Side-chain replacements in a nanobody designed against DNA-directed RNA polymerase subunit H

Target sequence: MHVLQPKHVKLKEDEAVKLLEKYNIIKEQLPRIKTSDPAIADLGIKKGDVIKILRKDEAGSEKEYFRVIV

Starting nanobody (VHH, 122 residues): QVQLAESGGGLVQAGGSLRLSCAASGRPFGNNEQGWFRQAPGKERDFVAGIDGSKGNTYYADSVKGRFTITRDNYKNTLYLQMDSLKPEDTAVYYCKGESFDLREIVLERVWGQGTLVTVSS

Modelled complex:
Amino acid sequence: MHVLQPKHVKLKEDEAVKLLEKYNIIKEQLPRIKTSDPAIADLGIKKGDVIKILRKDEAGSEKEYFRVIV
Amino acid sequence: QVQLAESGGGLVQAGGSLRLSCAASGRPFGNNEQGWFRQAPGKERDFVAGIDGSKGNTYYADSVKGRFTITRDNYKNTLYLQMDSLKPEDTAVYYCKGESFDLREIVLERVWGQGTLVTVSS
């Protein structure tokens, strides 16, 4: 797999709750991702799960994006 | 986008003191988690000191506890490391690490500075 492709990780329910509380946000504020998306098809996901997307740019900055499964 | 710049390193005699600064540009640190790490030649990058996000609690590696003090100034958007009673074993490149959370994009960015060299002579 190419090193520039983002990695997708399903958060456990308690991890998702902690994320939302830490940054004072709710699931409705998260951008959405469909269960049919090939990048997450093998993660054992269900509607309402929160996905973390790990991306590292060429400058070495590490970014974590969060999405909710719909 | 946030960028971090460390300063304050240099050559110092054992028993001396230095204060490192880490200035953030772009987005402010705010109440995000921040910390200092160090890397001696041929070794892994090790944790030195950290400051908890909104709570502001401080944490230290055992090797520096009682000698180093981490502080932050949210007005100046700057993280500090006061290093007292320095030992030759403290010789390393010191790196600042920070987090930035963007509520618009719902993205957490983790950023490292370029590093500042501290050399402690015996």

The site on the target comprises helical residues L19, K22, Y23 and Q29, strand residues D57 and S61 through R67, and loop residues I25, L30, P31 and A59. Numbering runs sequentially along each chain and follows no antibody scheme. All structures and binding effects described here are computed, and none is measured.

In the starting nanobody, E33 of CDR1 and E99 of CDR3 form salt bridges with target K22. Further along CDR3, F101 rests on target Y23, I106 on P31 and F66, and V107 on K63 and Y65. Nanobody L108 and R110 pair backbone to backbone with target E64 and E62, respectively, while E109 hydrogen-bonds to target S61. Each candidate is made from and compared with the parent, the best design up to that point. Replacements are always in the nanobody, and in CDR3 unless noted.

L103Y ranks higher than the starting design. The leucine only grazes target Y23 and I25, whereas the tyrosine lies against both and hydrogen-bonds to the Y23 backbone. A longer aromatic side chain with a polar tip appears to suit this patch. The candidate becomes the parent.

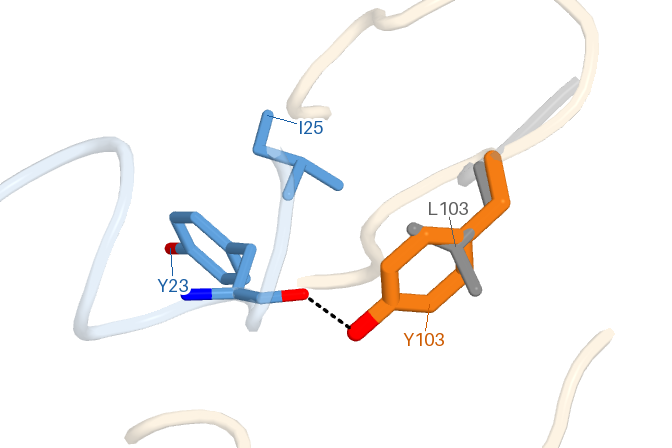
L103Y beside target Y23 and I25, with the old side chain in gray, the new one in orange and target residues in blue. Each close-up shows one of several predicted models, with close polar atoms joined by dashes; the text counts only contacts that most of the models share.

V107S, L108P, E109D and R110K together rank far lower. No reliable bound arrangement emerges, so only the old contacts can guide an explanation. This stretch runs along the target's E62–Y65 strand. Proline lacks the amide hydrogen and could disrupt backbone pairing with E64, while serine offers K63 and Y65 less nonpolar surface than valine. The parent is retained.

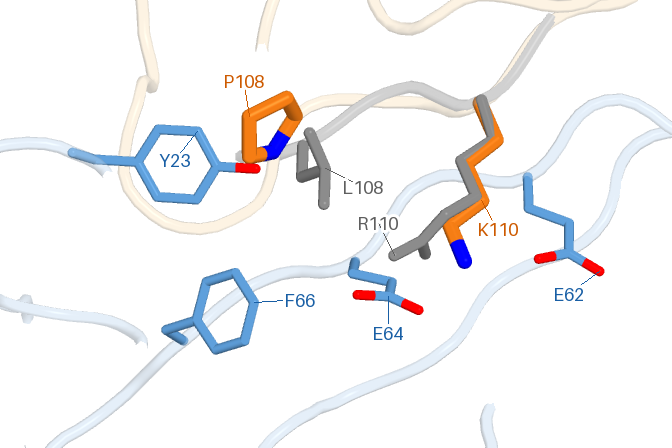
L108P and R110K, laid onto the earlier design's pose, with target Y23, E62, E64 and F66.

The combination I106F, L108R, E109T and R110T is predicted to be helpful. Isoleucine 106 lies on target P31 and F66; phenylalanine covers I25, Q29, L30 and P31, and its backbone pairs with F66. R108 keeps the backbone bond to target E64 and adds a salt bridge to it, packing on F66 and a hydrogen bond to Y23, although it approaches the like-charged K22. T109 hydrogen-bonds to target K63. T110 keeps the backbone bond to E62 but gives up the salt bridge that R110 makes with E64. Nanobody F101 also reaches target F66. Broader hydrophobic coverage may contribute, but the credit belongs to the group, which is carried forward.

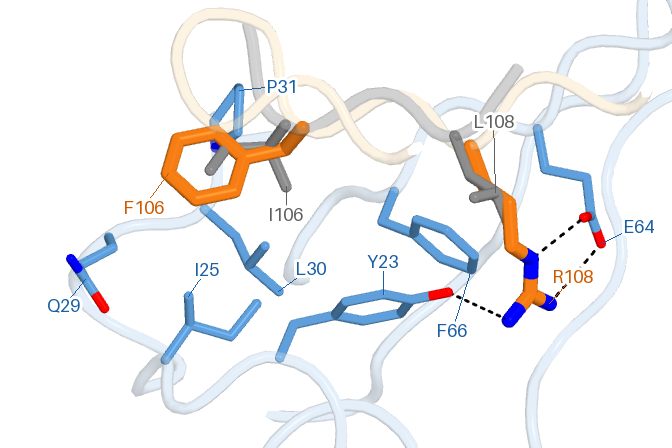
I106F and L108R with target Y23, I25, Q29, L30, P31, E64 and F66.

With F101I, Y103S, F106Y and R108N, the candidate is a much poorer predicted binder. Its placement on the target is uncertain. The set alters the aromatic residues covering target Y23 through P31 and removes the charge facing E64, any of which could matter. It is discarded.

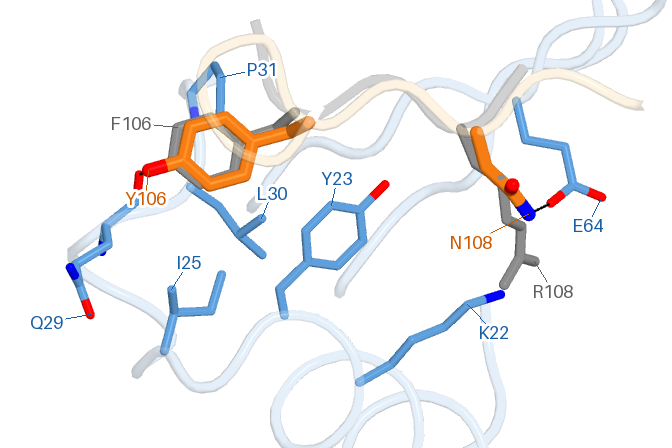
F106Y and R108N with target K22, Y23, I25, Q29, L30, P31 and E64.

E99K, F101L, Y103G and T110I are jointly expected to hurt greatly. The model settles on no clear complex. Lysine would put a positive charge where E99 pairs with target K22, and the rings lying on target Y23 and I25 are gone. Either change is a plausible cause, and the parent stands.

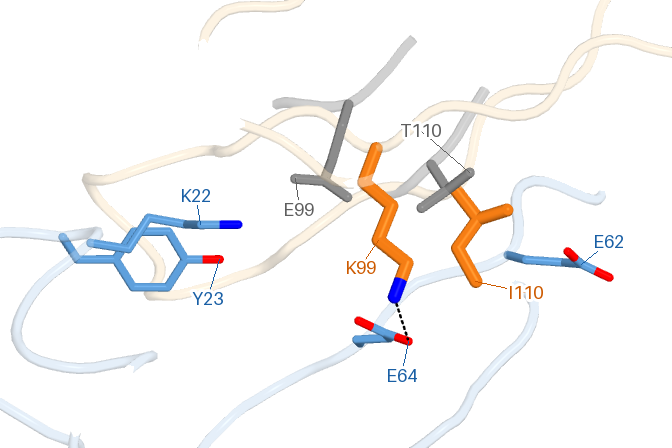
T110I and E99K with target K22, Y23, E62 and E64.

A candidate carrying F101S, E105M, R108N and T110V ranks far below the parent. It too lacks a dependable docked structure. E105 only brushes the target, so the likelier causes are losing the F101 ring from target Y23, I25 and F66 and the R108 salt bridge to E64. None of the set is kept.

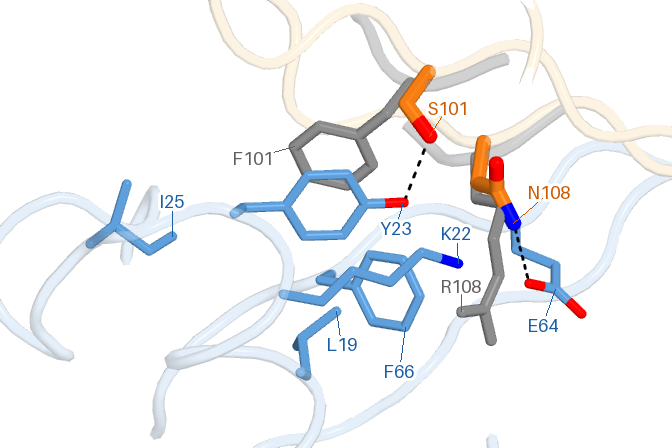
R108N and F101S with target L19, K22, Y23, I25, E64 and F66.

E33D, in CDR1, is predicted to be harmless, with about the same rank. The shorter aspartate gives up packing on target K22 but preserves the salt bridge, so either acid seems adequate. The parent is unchanged.

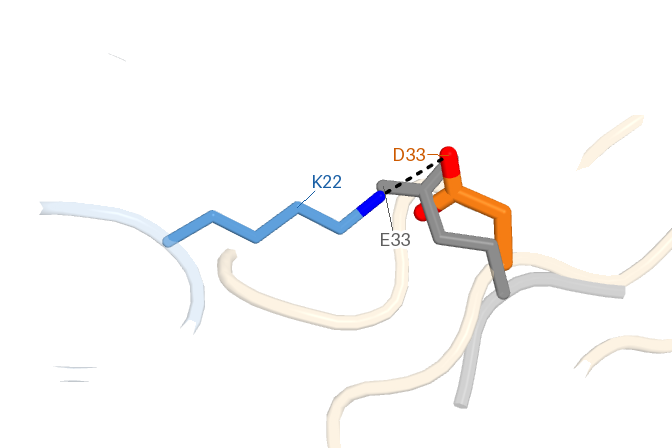
E33D with target K22.

P28T, in CDR1, and E99I together give a better predicted binder. Position 28 has no stable target contact before or after. Isoleucine 99 surrenders the salt bridge to target K22 and the hydrogen bond to Y23, which it now only skims. Nanobody R108 loses its own hydrogen bond to Y23 but is no longer close to K22. Relief of that repulsion may help, although the contacts do not clearly account for the gain. Both replacements enter the parent.

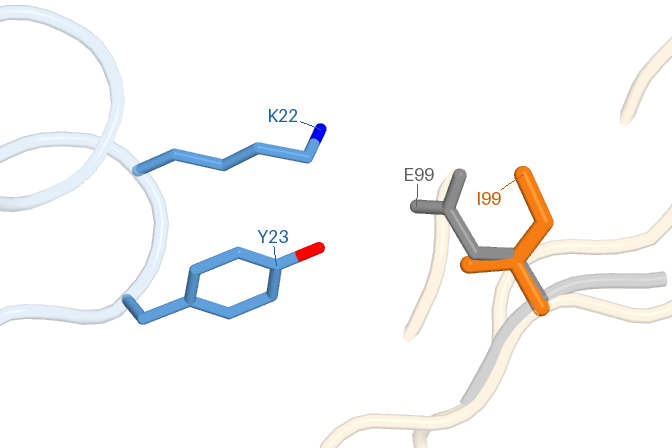
E99I with target K22 and Y23.

E33D in CDR1, combined with F106G, V107A and R108L, is predicted to be very harmful. D33 still pairs with target K22, but glycine loses all packing on I25 and Q29–P31, alanine loses K63, and leucine loses the E64 salt bridge. The nanobody shifts, parting Y103 from target Y23 and forming new contacts, including E105 with target K63 and R67. The backbone bonds at 106 and 108 survive, which suggests that strand pairing cannot substitute for side-chain fit. The candidate is dropped.

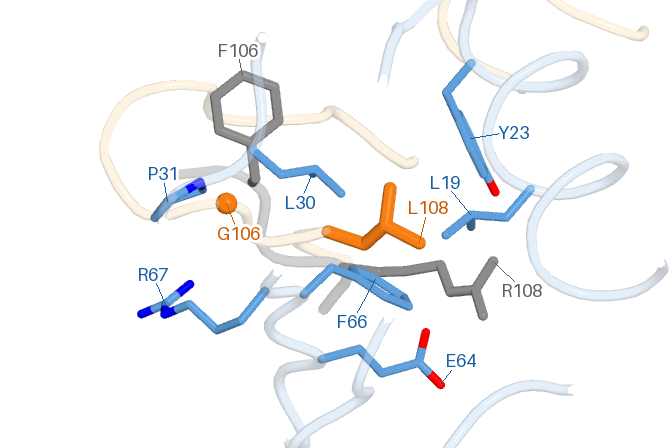
F106G and R108L with target L19, Y23, L30, P31, E64, F66 and R67.

The CDR1 pair N31R and E33D ranks about level with the parent. Neither asparagine nor arginine at 31 engages the target steadily, and the salt bridge to target K22 persists. The pair is not adopted.

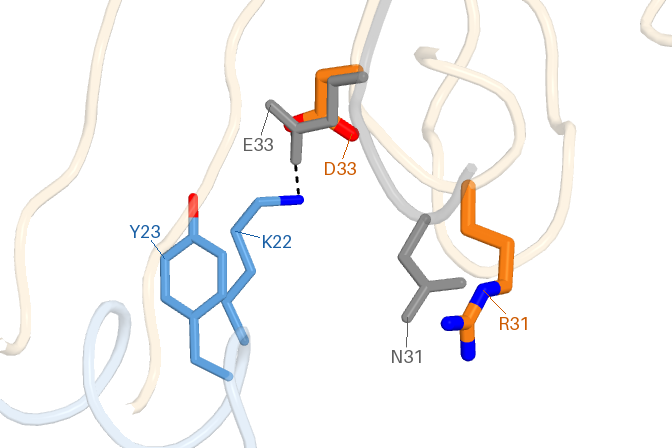
E33D and N31R with target K22 and Y23.

I99L, Y103W, V107A and T109V as a set rank lower. Position 99 loses its faint touch on target Y23. Tryptophan retains the bond to the Y23 backbone but misses I25, alanine no longer reaches target K63, and valine cannot hydrogen-bond to that lysine as threonine does. These losses may add up despite new packing of nanobody E105 on target Y65. The parent stays.

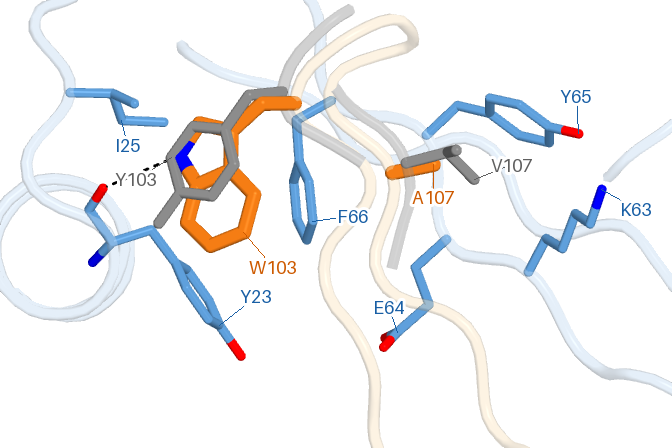
Y103W and V107A with target Y23, I25, K63, E64, Y65 and F66.

F106H with T110V makes a far poorer predicted binder. Histidine gains a hydrogen bond to the target Q29 backbone but loses I25, and nanobody R108 comes near the like-charged target K52. Valine preserves the backbone bond to target E62. A smaller, more polar ring probably suits the hydrophobic patch less well, though T110V may share the cost. Neither is retained.

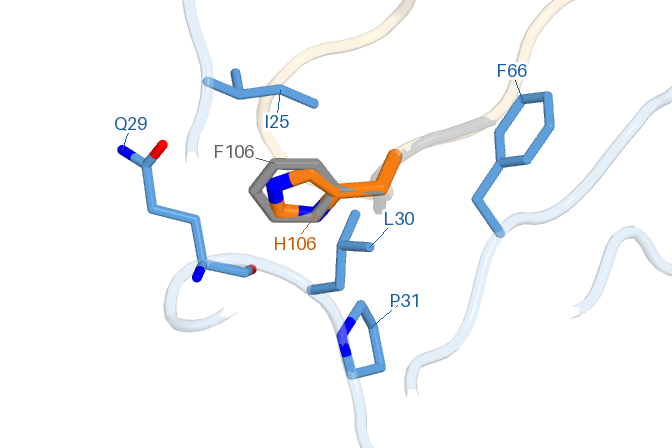
F106H with target I25, Q29, L30, P31 and F66.

G30S, N32M and E33D in CDR1, with K55G in CDR2, are expected to help. Of these positions only 33 contacts the target steadily, keeping its salt bridge to K22, and E33D alone makes little difference in an earlier parent. Nanobody V111 newly rests on target S61. The effect may be indirect, since the replaced residues' contacts do not explain it. This candidate takes over as parent.

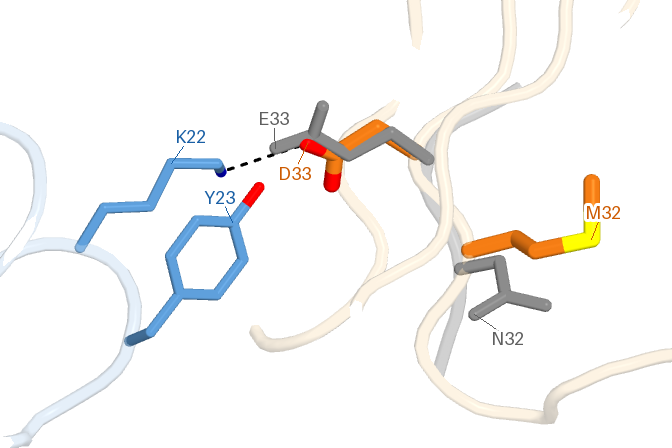
E33D and N32M with target K22 and Y23.

Y103F plus R108D ranks much lower. Phenylalanine still covers target Y23 and I25 but lacks the hydroxyl to bond with the Y23 backbone. Aspartate gains a hydrogen bond to Y23, yet puts a negative charge beside target E64, so a salt bridge gives way to likely repulsion. Both replacements are set aside.

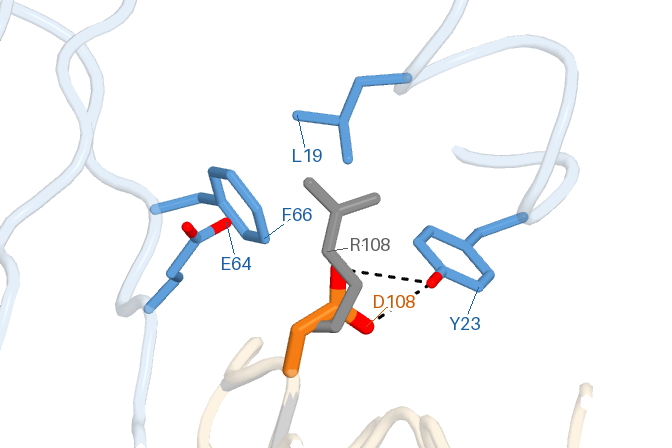
R108D with target L19, Y23, E64 and F66.

On its own, R108T is predicted to be harmful. Threonine keeps the packing on target Y23 and F66 and the backbone bond to E64, but loses the salt bridge and packing with E64. Nanobody F101 also slips off target I25, and V111 off S61. This single change supports a preference for a long, positive side chain, and R108 remains.

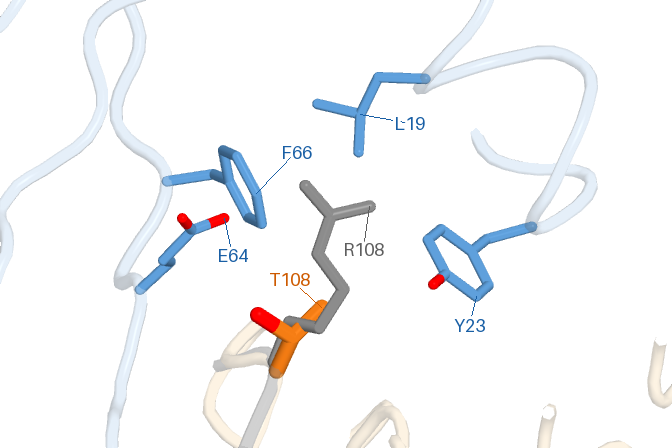
R108T with target L19, Y23, E64 and F66.

The pair F106I and R108K is expected to hurt. Isoleucine packs on target P31 and F66, leaving I25, Q29 and L30 uncovered. Lysine preserves the E64 salt bridge but not the packing on target Y23 and F66, and nanobody F101 loses F66 too. Keeping the charge is apparently insufficient when this much packing is lost. The parent is kept.

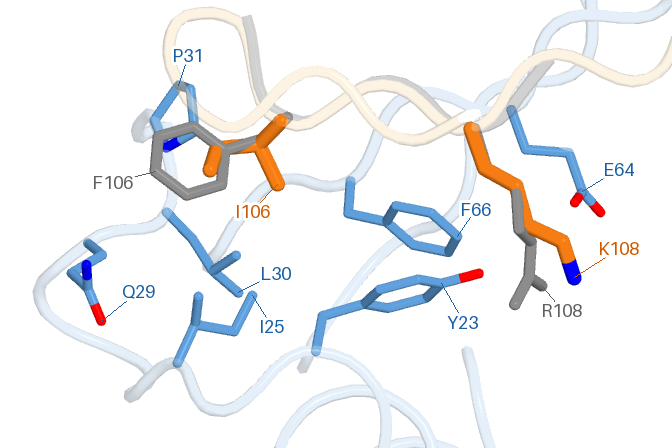
F106I and R108K with target Y23, I25, Q29, L30, P31, E64 and F66.

F101Y with Y103V ranks below the parent. Tyrosine 101 reproduces the packing on target Y23, I25 and F66, whereas valine 103 makes no lasting contact. Loss of the ring and its hydrogen bond at 103 is the likelier cause, and the pair is not carried forward.

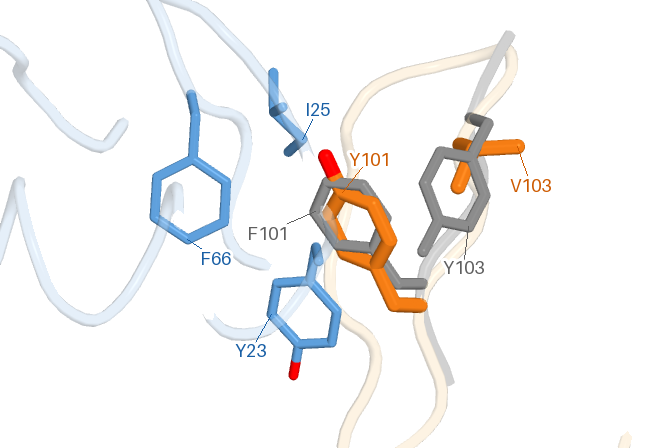
F101Y and Y103V with target Y23, I25 and F66.

The best design overall carries P28T, G30S, N32M, E33D, K55G, E99I, L103Y, I106F, L108R, E109T and R110T. It ranks far higher than the starting nanobody, and its interface is predicted with confidence.

Final sequence: QVQLAESGGGLVQAGGSLRLSCAASGRTFSNMDQGWFRQAPGKERDFVAGIDGSGGNTYYADSVKGRFTITRDNYKNTLYLQMDSLKPEDTAVYYCKGISFDYREFVRTTVWGQGTLVTVSS

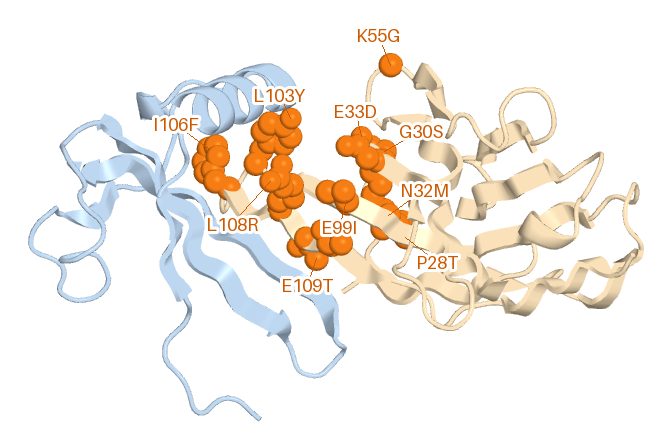
The whole final complex, with the target in pale blue, the nanobody in pale orange and side chains that differ from the start as orange spheres.

For this target, the predictions favor a CDR3 that pairs its backbone at 106, 108 and 110 with target F66, E64 and E62 while covering the neighboring hydrophobic surface. They favor an aromatic ring at 101 against target Y23, I25 and F66, tyrosine at 103 to reach the Y23 backbone, and phenylalanine at 106 across I25 and Q29–P31. Arginine at 108 supplies both packing and a charge partner for target E64. V107 and T109 suit target K63, and either acid at 33 serves K22, while the acid at 99 appears dispensable. The single replacements give the firmest evidence, for Y103 and R108. Grouped changes suggest avoiding small side chains at 101, 103, 106 and 107, histidine at 106, and proline or a negative charge at 108.